# Designing a minibinder for a glycosyltransferase family A protein

The target is a glycosyltransferase family A protein from unclassified Gammaproteobacteria.

Target sequence: MTYKYKITHLNEFFYDFKIKLFKKQIFKLPYKSYSTYTIVSAVYNVEKYLDDFFTSIINQSIEFEKSIFLIMVDDGSTDNSANIIKRYQKLYPNNITYIYKENGGQASARNLGLKYVKTTWVTFADPDDFLDKDFFKNIDIEVSKNKNLAMLSANIIFY

Starting binder: MKEEIMKKLLKKVPELSEEVKQEFLEKEPITRENLTEAYDEMQLAVIDLFAEEHFEEEDREEAREFLIEAQKDGKVSKTLFFVKLN

Modelled complex:
């Protein structure tokens, strides 16, 4: 399984903006996030996808522990999904939140998760998504440049 | 139609223009209470644009229905929206 993504809205312009003109010596410091982000994810019988999902987000080039938070709402799964999520929660207890609810559909799970969002920015990502290493870095760069932004979008390209 | 749709989805997903994004923000202020519905509406708008760009009018409804179902399975390209909450 091969994943790639391309930010194809505002960030496509920046993605095509070549970095050959950057002052390379000025930006040797580790990247530090400008903002914080919460992913709300509705979970239903997705045990096969969760390891890829979590690893793609934990390994983001932006510093995960300071900038990215996951609210995983289990919509009544009957497979090993809950145990897998709780394993990652033990590794990152300040970043990953597990919430159980009886099955009620994706919208009900998302609405429950939104009650726990504490960050400025929120998105919905599905547990079978796989994010490129720089996905959040590119989002954070755009957010830092446009302080009056209320919304932005980015594409995940599946191969 | 399945294979044709999948080939087109793998290459790119159209994105909403800034004008359309602004219309969503102005028509219905996004809050915690309506975010889930607004998010779904934005994703449907992207699906509609994709179907309009890649399929003749007679095939668009079938393409839309397929895309909606395919996104539930996580096997197709999609757009994520980031929304600022207060």
């Amino acid at each position: 399984m091969t994943y790639k993504y391309k930010i194809t809205h505002l960030n496509e312009f920046f993605y095509d903006f070549k970095i050959k003109l950057f002052k390379k010596q000025i930006f040797k410091l580790p990247y530090k996030s400008y903002s914080t982000y919460t992913i709300v994810s509705a979970v239903y019988n997705v045990e096969k996808y969760l390891d890829d999902f979590f690893t793609s987000i934990i390994n983001q080039s932006i510093e995960f522990e300071k900038s990215i938070f996951l609210i995983m709402v289990d919509d009544g799964s009957t497979d090993n999904s809950a145990n897998i999520i709780k394993r990652y929660q033990k590794l990152y207890p300040n970043n990953i939140t597990y919430i159980y609810k009886e099955n009620g559909g994706q919208a009900s799970a998302r609405n429950l998760g939104l009650k726990y969002v504490k960050t400025t920015w929120v998105t919905f990502a599905d547990p079978d998504d796989f994010l490129d290493k720089d996905f959040f870095k590119n989002i954070d760069i755009e957010v830092s440049k446009n302080k009056n932004l209320a919304m932005l979008s980015a594409n995940i390209i599946f191969y | 139609m399945k294979e044709e749709i999948m080939k087109k989805l793998l290459k790119k997903v159209p994105e909403l223009s800034e004008e359309v994004k602004q219309e969503f923000l102005e028509k219905e202020p996004i809050t915690r209470e309506n975010l889930t519905e607004a998010y779904d509406e934005m994703q449907l708008a992207v699906i509609d644009l994709f179907a309009e760009e890649h399929f003749e009018e007679e095939d668009r409804e079938e393409a839309r229905e397929f895309l909606i179902e395919a996104q539930k399975d996580g096997k197709v390209s999609k757009t994520l929206f980031f929304v600022k909450l207060n």

All structures and binding effects described here are computed predictions rather than measurements.

## The binder's strand and first helix

Problem: What is the expected effect of the binder edits E19→K and S77→A relative to the starting design?

Solution: Binding is predicted to improve, and both edits are carried forward. Binder S77 rests against target I157 and hydrogen-bonds to the backbone of target F158, whereas alanine only grazes that loop. Position 19, in the first helix, has no lasting contact before or after. These contacts do not explain the gain.

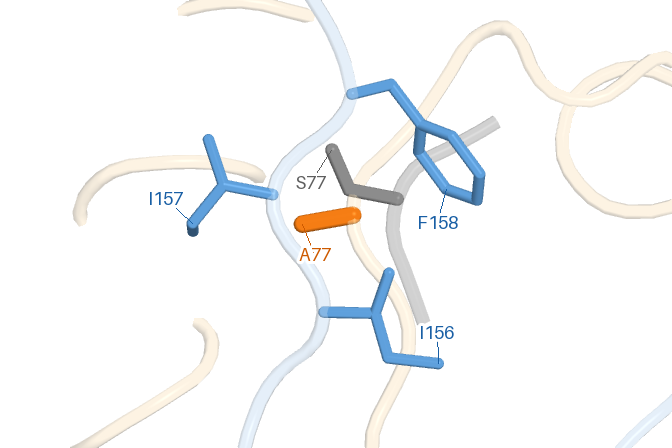
S77→A beside target I156, I157 and F158, with the old side chain gray, the new one orange and target residues blue. Dashes in these pictures mark polar contacts in a single prediction; only those that persist from model to model count as bonds in the text.

Problem: Does the F82→N, N86→Q variant outperform the best design so far?

Solution: No, it is predicted to underperform. On the binder's strand, F82 fills a largely hydrophobic pocket of target Y37, T123, F135, F136 and I139. Small, polar asparagine reaches only T123 among these, a plausible cost, although the edit at position 86 also loses a hydrogen bond to the target's T119 backbone.

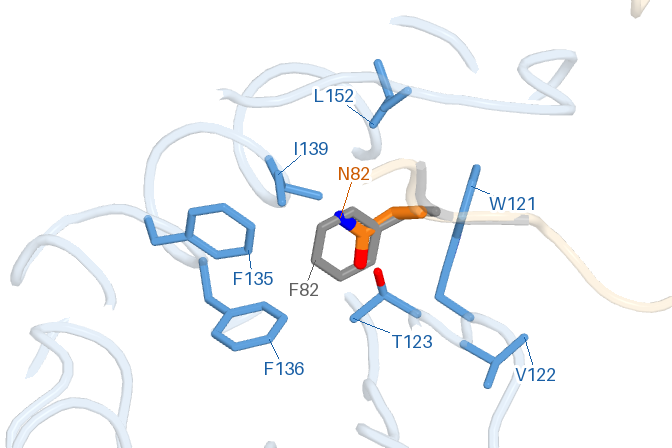
F82→N with target T123, F135, F136 and I139.

Problem: Would the L80→A, F82→Y variant bind less well than the best design so far?

Solution: Yes, less well, by prediction. Alanine keeps the backbone pairing with target A154 but gives up leucine's contacts with target A125, F135 and I156. Tyrosine brings a hydroxyl to the pocket and loses target Y37. Either edit could loosen the strand's hydrophobic grip.

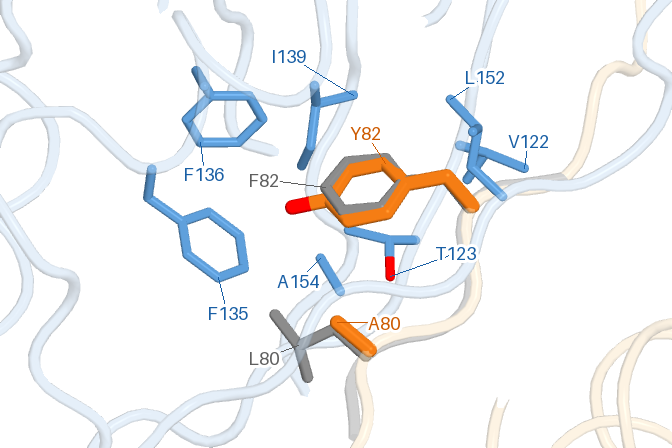
L80→A and F82→Y with target F135, F136 and A154.

Problem: Do K21→W and L80→I make the binder less effective?

Solution: Yes, modelled binding is far weaker. In the first helix, tryptophan keeps lysine's contact with target M151 but not L152. Isoleucine, which branches nearer the backbone than leucine, trades target A125 for T123. Poor shape may matter at either site, but these modest changes hardly explain so large a drop.

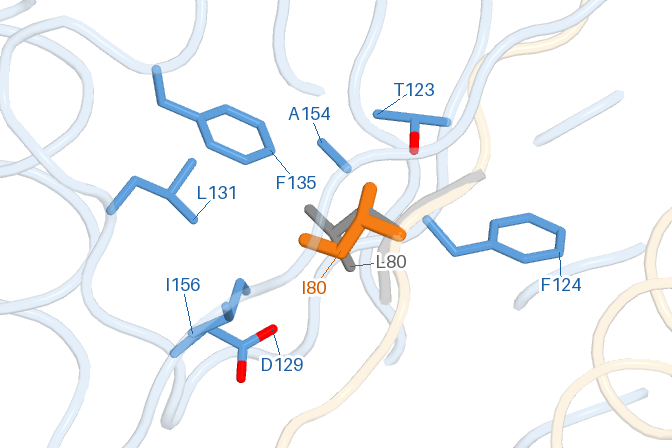
L80→I with target T123, F135 and I156.

Problem: Is the L10→K, V13→L variant an improvement over the best design so far?

Solution: Yes, a predicted improvement, and both edits are kept. Lysine only brushes target I157, which binder L10 lay against, while position 13 still meets target N155. Lysine may suit a partly exposed site, or leucine may fit more snugly, but no new contact accounts for the gain.

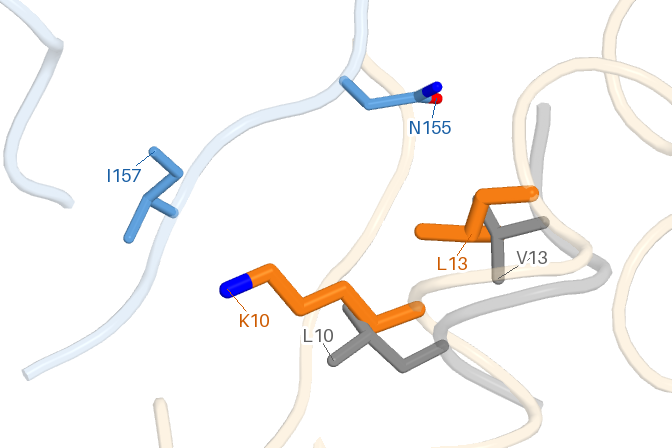
L10→K and V13→L with target N155 and I157.

Problem: Are V76→I and F82→Y deleterious to binding?

Solution: Yes, the pair is predicted to be deleterious. Loop position 76 skims target F158 either way, while tyrosine loses phenylalanine's contacts with target Y37 and W121. Both variants containing F82→Y fall behind, suggesting that the pocket disfavors a hydroxyl, though neither isolates the edit.

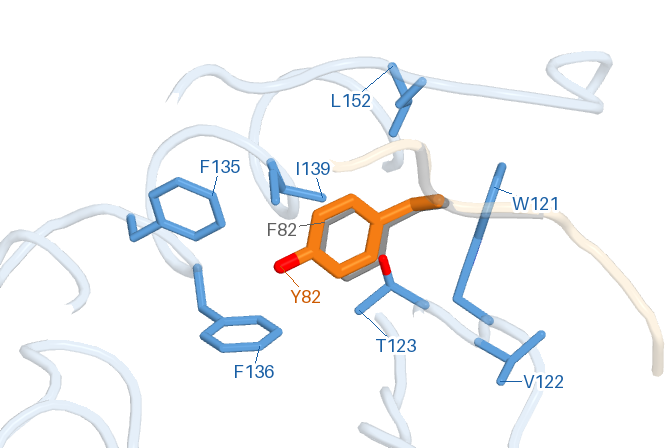
F82→Y with target W121, F135, F136 and I139.

## The second helix and the loop leading into the strand

Problem: How are R32→F and T36→D expected to affect binding?

Solution: It is likely impaired relative to the best design so far. In the binder's second helix, R32 hydrogen-bonds to the backbone of target L114 and V117; a phenyl ring can only lean on L114. Aspartate gains a salt bridge to target R110 but loses threonine's hydrogen bond to target N111 and contact with target F124. The bridge apparently cannot offset the losses.

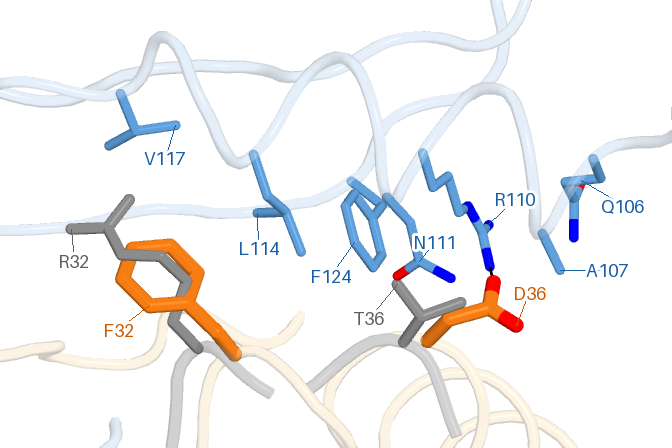
R32→F and T36→D with target R110, N111, L114 and V117.

Problem: Does the L9→F, G74→K variant outperform the best design so far?

Solution: Yes, it is predicted to do so, and both edits are carried forward. Binder G74 scarcely reaches target F158, but lysine lies against it and forms salt bridges with target D128 and D129. Matching this acidic loop is the likelier cause, since position 9 makes no persistent contact either way.

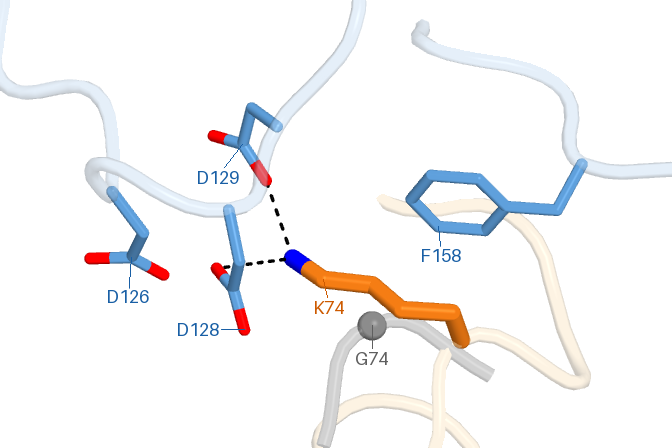
G74→K with target D128, D129 and F158.

Problem: Would the Y39→V, F81→W variant bind less well than the best design so far?

Solution: No, about as well in the prediction, and it is not adopted. Valine loses tyrosine's hydrogen bond to the target's F124 backbone but still touches that residue. Tryptophan preserves the strand's contacts with target T123 and S153. The lost hydrogen bond looks dispensable.

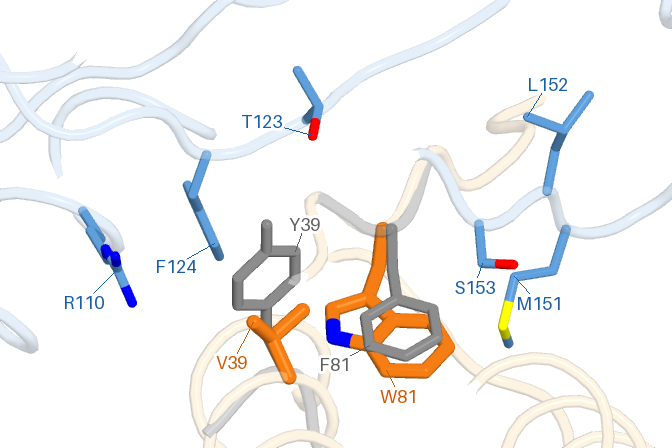
Y39→V and F81→W with target T123, F124 and S153.

Problem: Do D40→W and K78→P make the binder less effective?

Solution: Yes, computed binding weakens. Tryptophan removes the salt bridge to target R110, and proline removes those to target D126 and D129. Proline also lacks an amide hydrogen, and the strand's backbone pairing with target I156 disappears. Any of these losses could contribute.

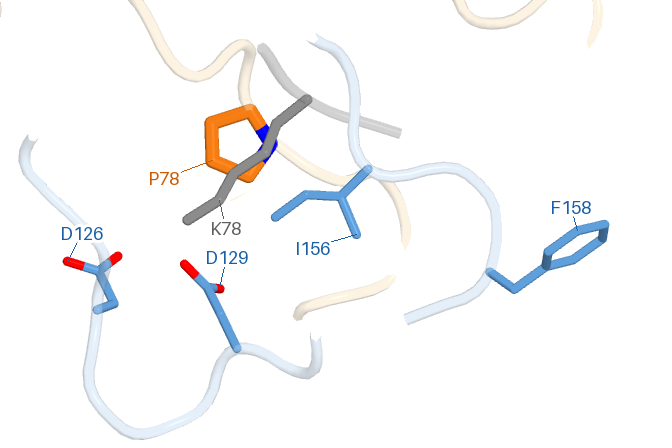
K78→P with target D126, D129 and I156.

Problem: Is the K21→N, Y39→R variant an improvement over the best design so far?

Solution: No, it is a predicted step backward. Asparagine gains a hydrogen bond to the target's M151 backbone but loses target L152. Arginine drops the hydrogen bond to target F124 and brings positive charge near target R110. The valine variant tolerated losing that bond, so repulsion or the edit at position 21 seems more responsible.

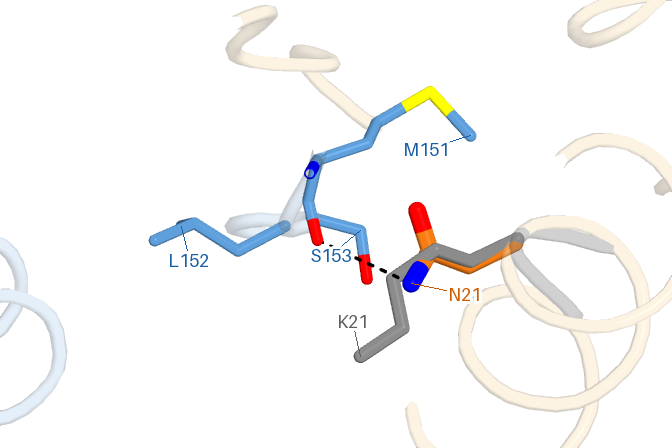
K21→N with target M151 and L152.

Problem: Are Y39→A and D40→N deleterious to binding?

Solution: No, they are predicted to be neutral, and are not kept. Alanine still touches target F124, without the hydrogen bond, and asparagine replaces the salt bridge to target R110 with a hydrogen bond. Neither the ring at binder position 39 nor the charge at 40 appears essential.

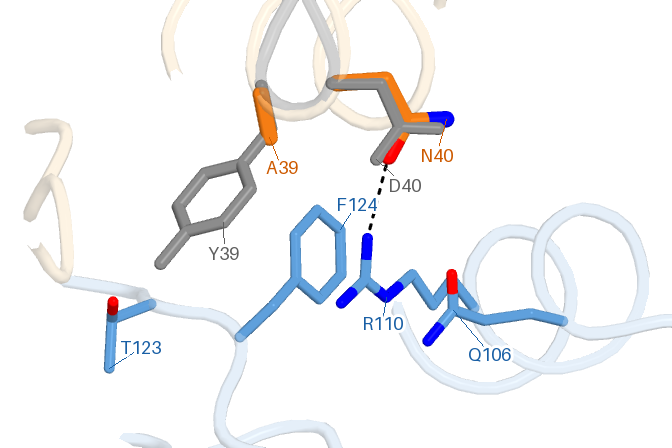
Y39→A and D40→N with target R110 and F124.

## The strand's C-terminal end and the neighboring helices

Problem: What binding outcome is expected from K21→R and L85→R?

Solution: Binding is likely impaired relative to the best design so far. Binder R21 adds a hydrogen bond to the target's M151 backbone. Binder R85 keeps leucine's contacts but puts a charged side chain beside target V117 and V122, while binder R32 loses its bond to target L114. Charge may be unwelcome on that nonpolar patch.

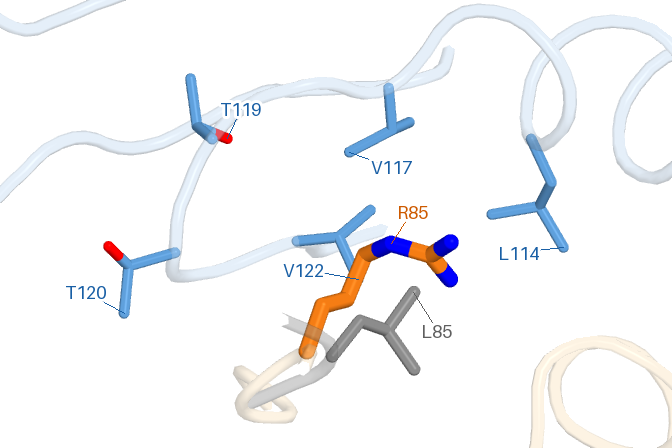
L85→R with target L114, V117 and V122.

Problem: Does the F81→L, K84→S variant outperform the best design so far?

Solution: No, it is predicted to underperform by a wide margin. Leucine contacts target M151 instead of S153, and binder M42 loses its hold on M151. Serine, shorter than lysine, no longer reaches target T120. Both positions keep their backbone hydrogen bonds, which points to side-chain packing as the cause.

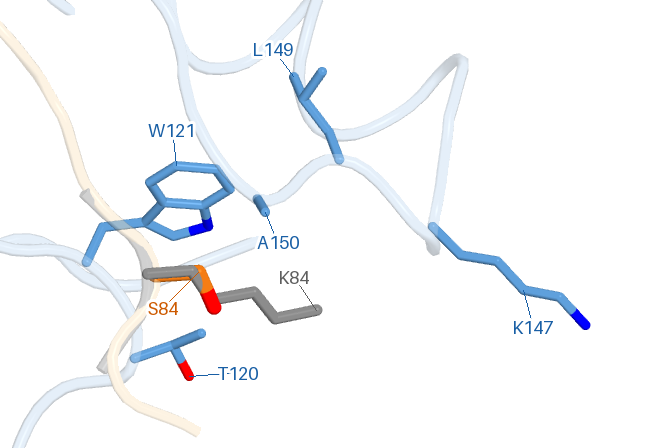
K84→S with target T120, W121 and A150.

Problem: Would the T36→Y, N86→D variant bind less well than the best design so far?

Solution: Yes, it is expected to bind less well. Binder T36 nestles among target A107, R110, N111 and F124. Tyrosine, perhaps too bulky here, loses R110, F124 and the hydrogen bond to N111. Position 86 has no stable contact in either design, making it the less likely cause.

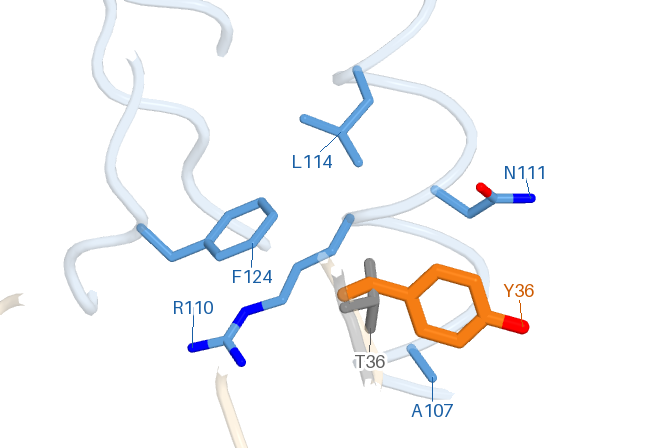
T36→Y with target A107, R110, N111 and F124.

Problem: Do R32→F and T36→Y make the binder less effective?

Solution: Yes, far less effective in the prediction. The binder shifts on the target. Its F32 loses arginine's bonds to target L114 and V117 and settles against target R110 and F124, while Y36 has no regular partner. The first helix also loses contacts with target M151 and N155. The two rings together may not fit the original arrangement.

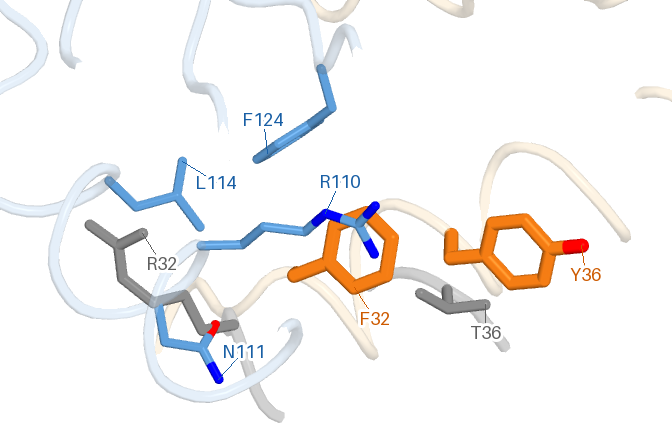
R32→F and T36→Y with target R110, N111, L114 and F124, the old binder overlaid on the new pose.

Problem: Is the L35→F, K84→R variant an improvement over the best design so far?

Solution: No, predicted binding is on par, and the edits are set aside. Phenylalanine extends leucine's contacts with target L114 and F124 to V122 and T123. Arginine preserves lysine's packing and adds a hydrogen bond to the target's K147 backbone. Extra contacts need not bring a gain.

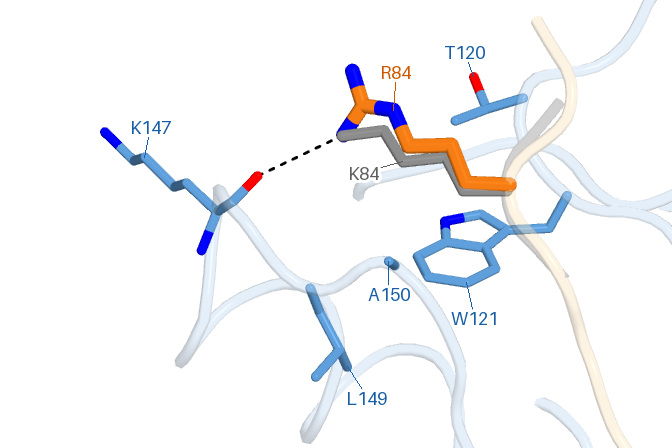
K84→R with target T120, W121, K147 and A150.

Problem: Are K21→R and L25→Q deleterious to binding?

Solution: No, their computed effect is neutral, and they are not kept. Arginine again bonds to the target's M151 backbone, while glutamine largely gives up leucine's contact with that residue. Unless these effects cancel, K21→R is tolerated, which suggests that L85→R caused the earlier setback.

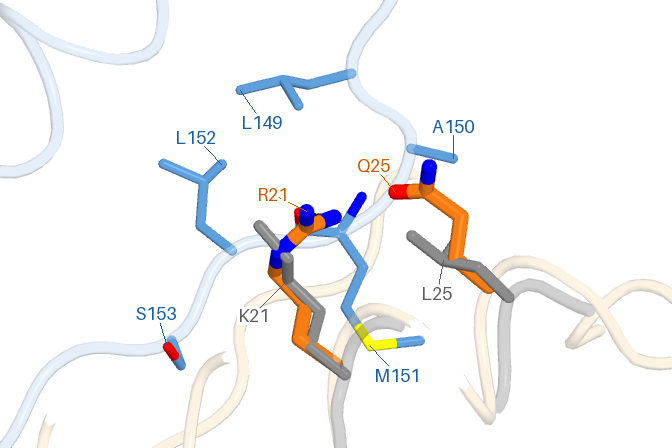
K21→R and L25→Q with target A150, M151 and L152.

## What this target wants from a binder

The best design overall carries L9→F, L10→K, V13→L, E19→K, G74→K and S77→A. It is predicted to bind far better than the start, with a confidently modelled interface.

Final binder: MKEEIMKKFKKKLPELSEKVKQEFLEKEPITRENLTEAYDEMQLAVIDLFAEEHFEEEDREEAREFLIEAQKDKKVAKTLFFVKLN

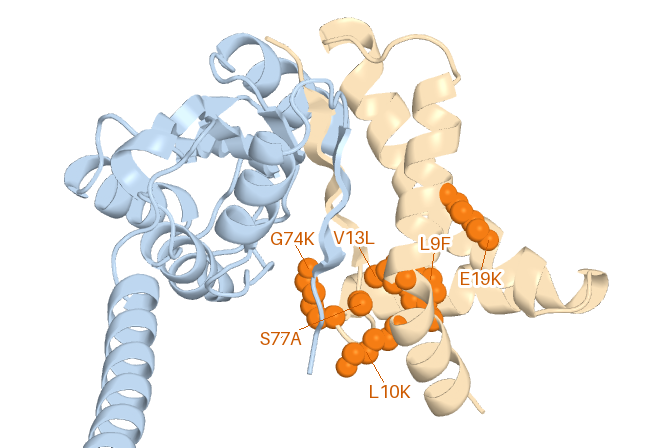
The final complex, with the target pale blue, the binder pale orange and side chains that differ from the start as orange spheres.

The predictions favor a binder strand, positions 78 to 84, that pairs with the target's backbone and supplies leucine at 80 and phenylalanine at 82 to the hydrophobic surface around target F135. They also favor an aromatic residue at 81, a long basic one at 84 and a nonpolar one at 85, with lysines at 74 and 78 facing target D126, D128 and D129.

In the binder's helices, they favor lysine or arginine at 21, arginine at 32 to bond with the target's backbone, and compact, hydrogen-bonding threonine at 36. Positions 35, 39 and 40 allow more variety.

Because the edits come in pairs, these preferences are inferences. On that basis, the predictions argue against polar groups at 82, alanine or isoleucine at 80, proline at 78, positive charge at 39 or 85, and aromatic rings at 21, 32 or 36.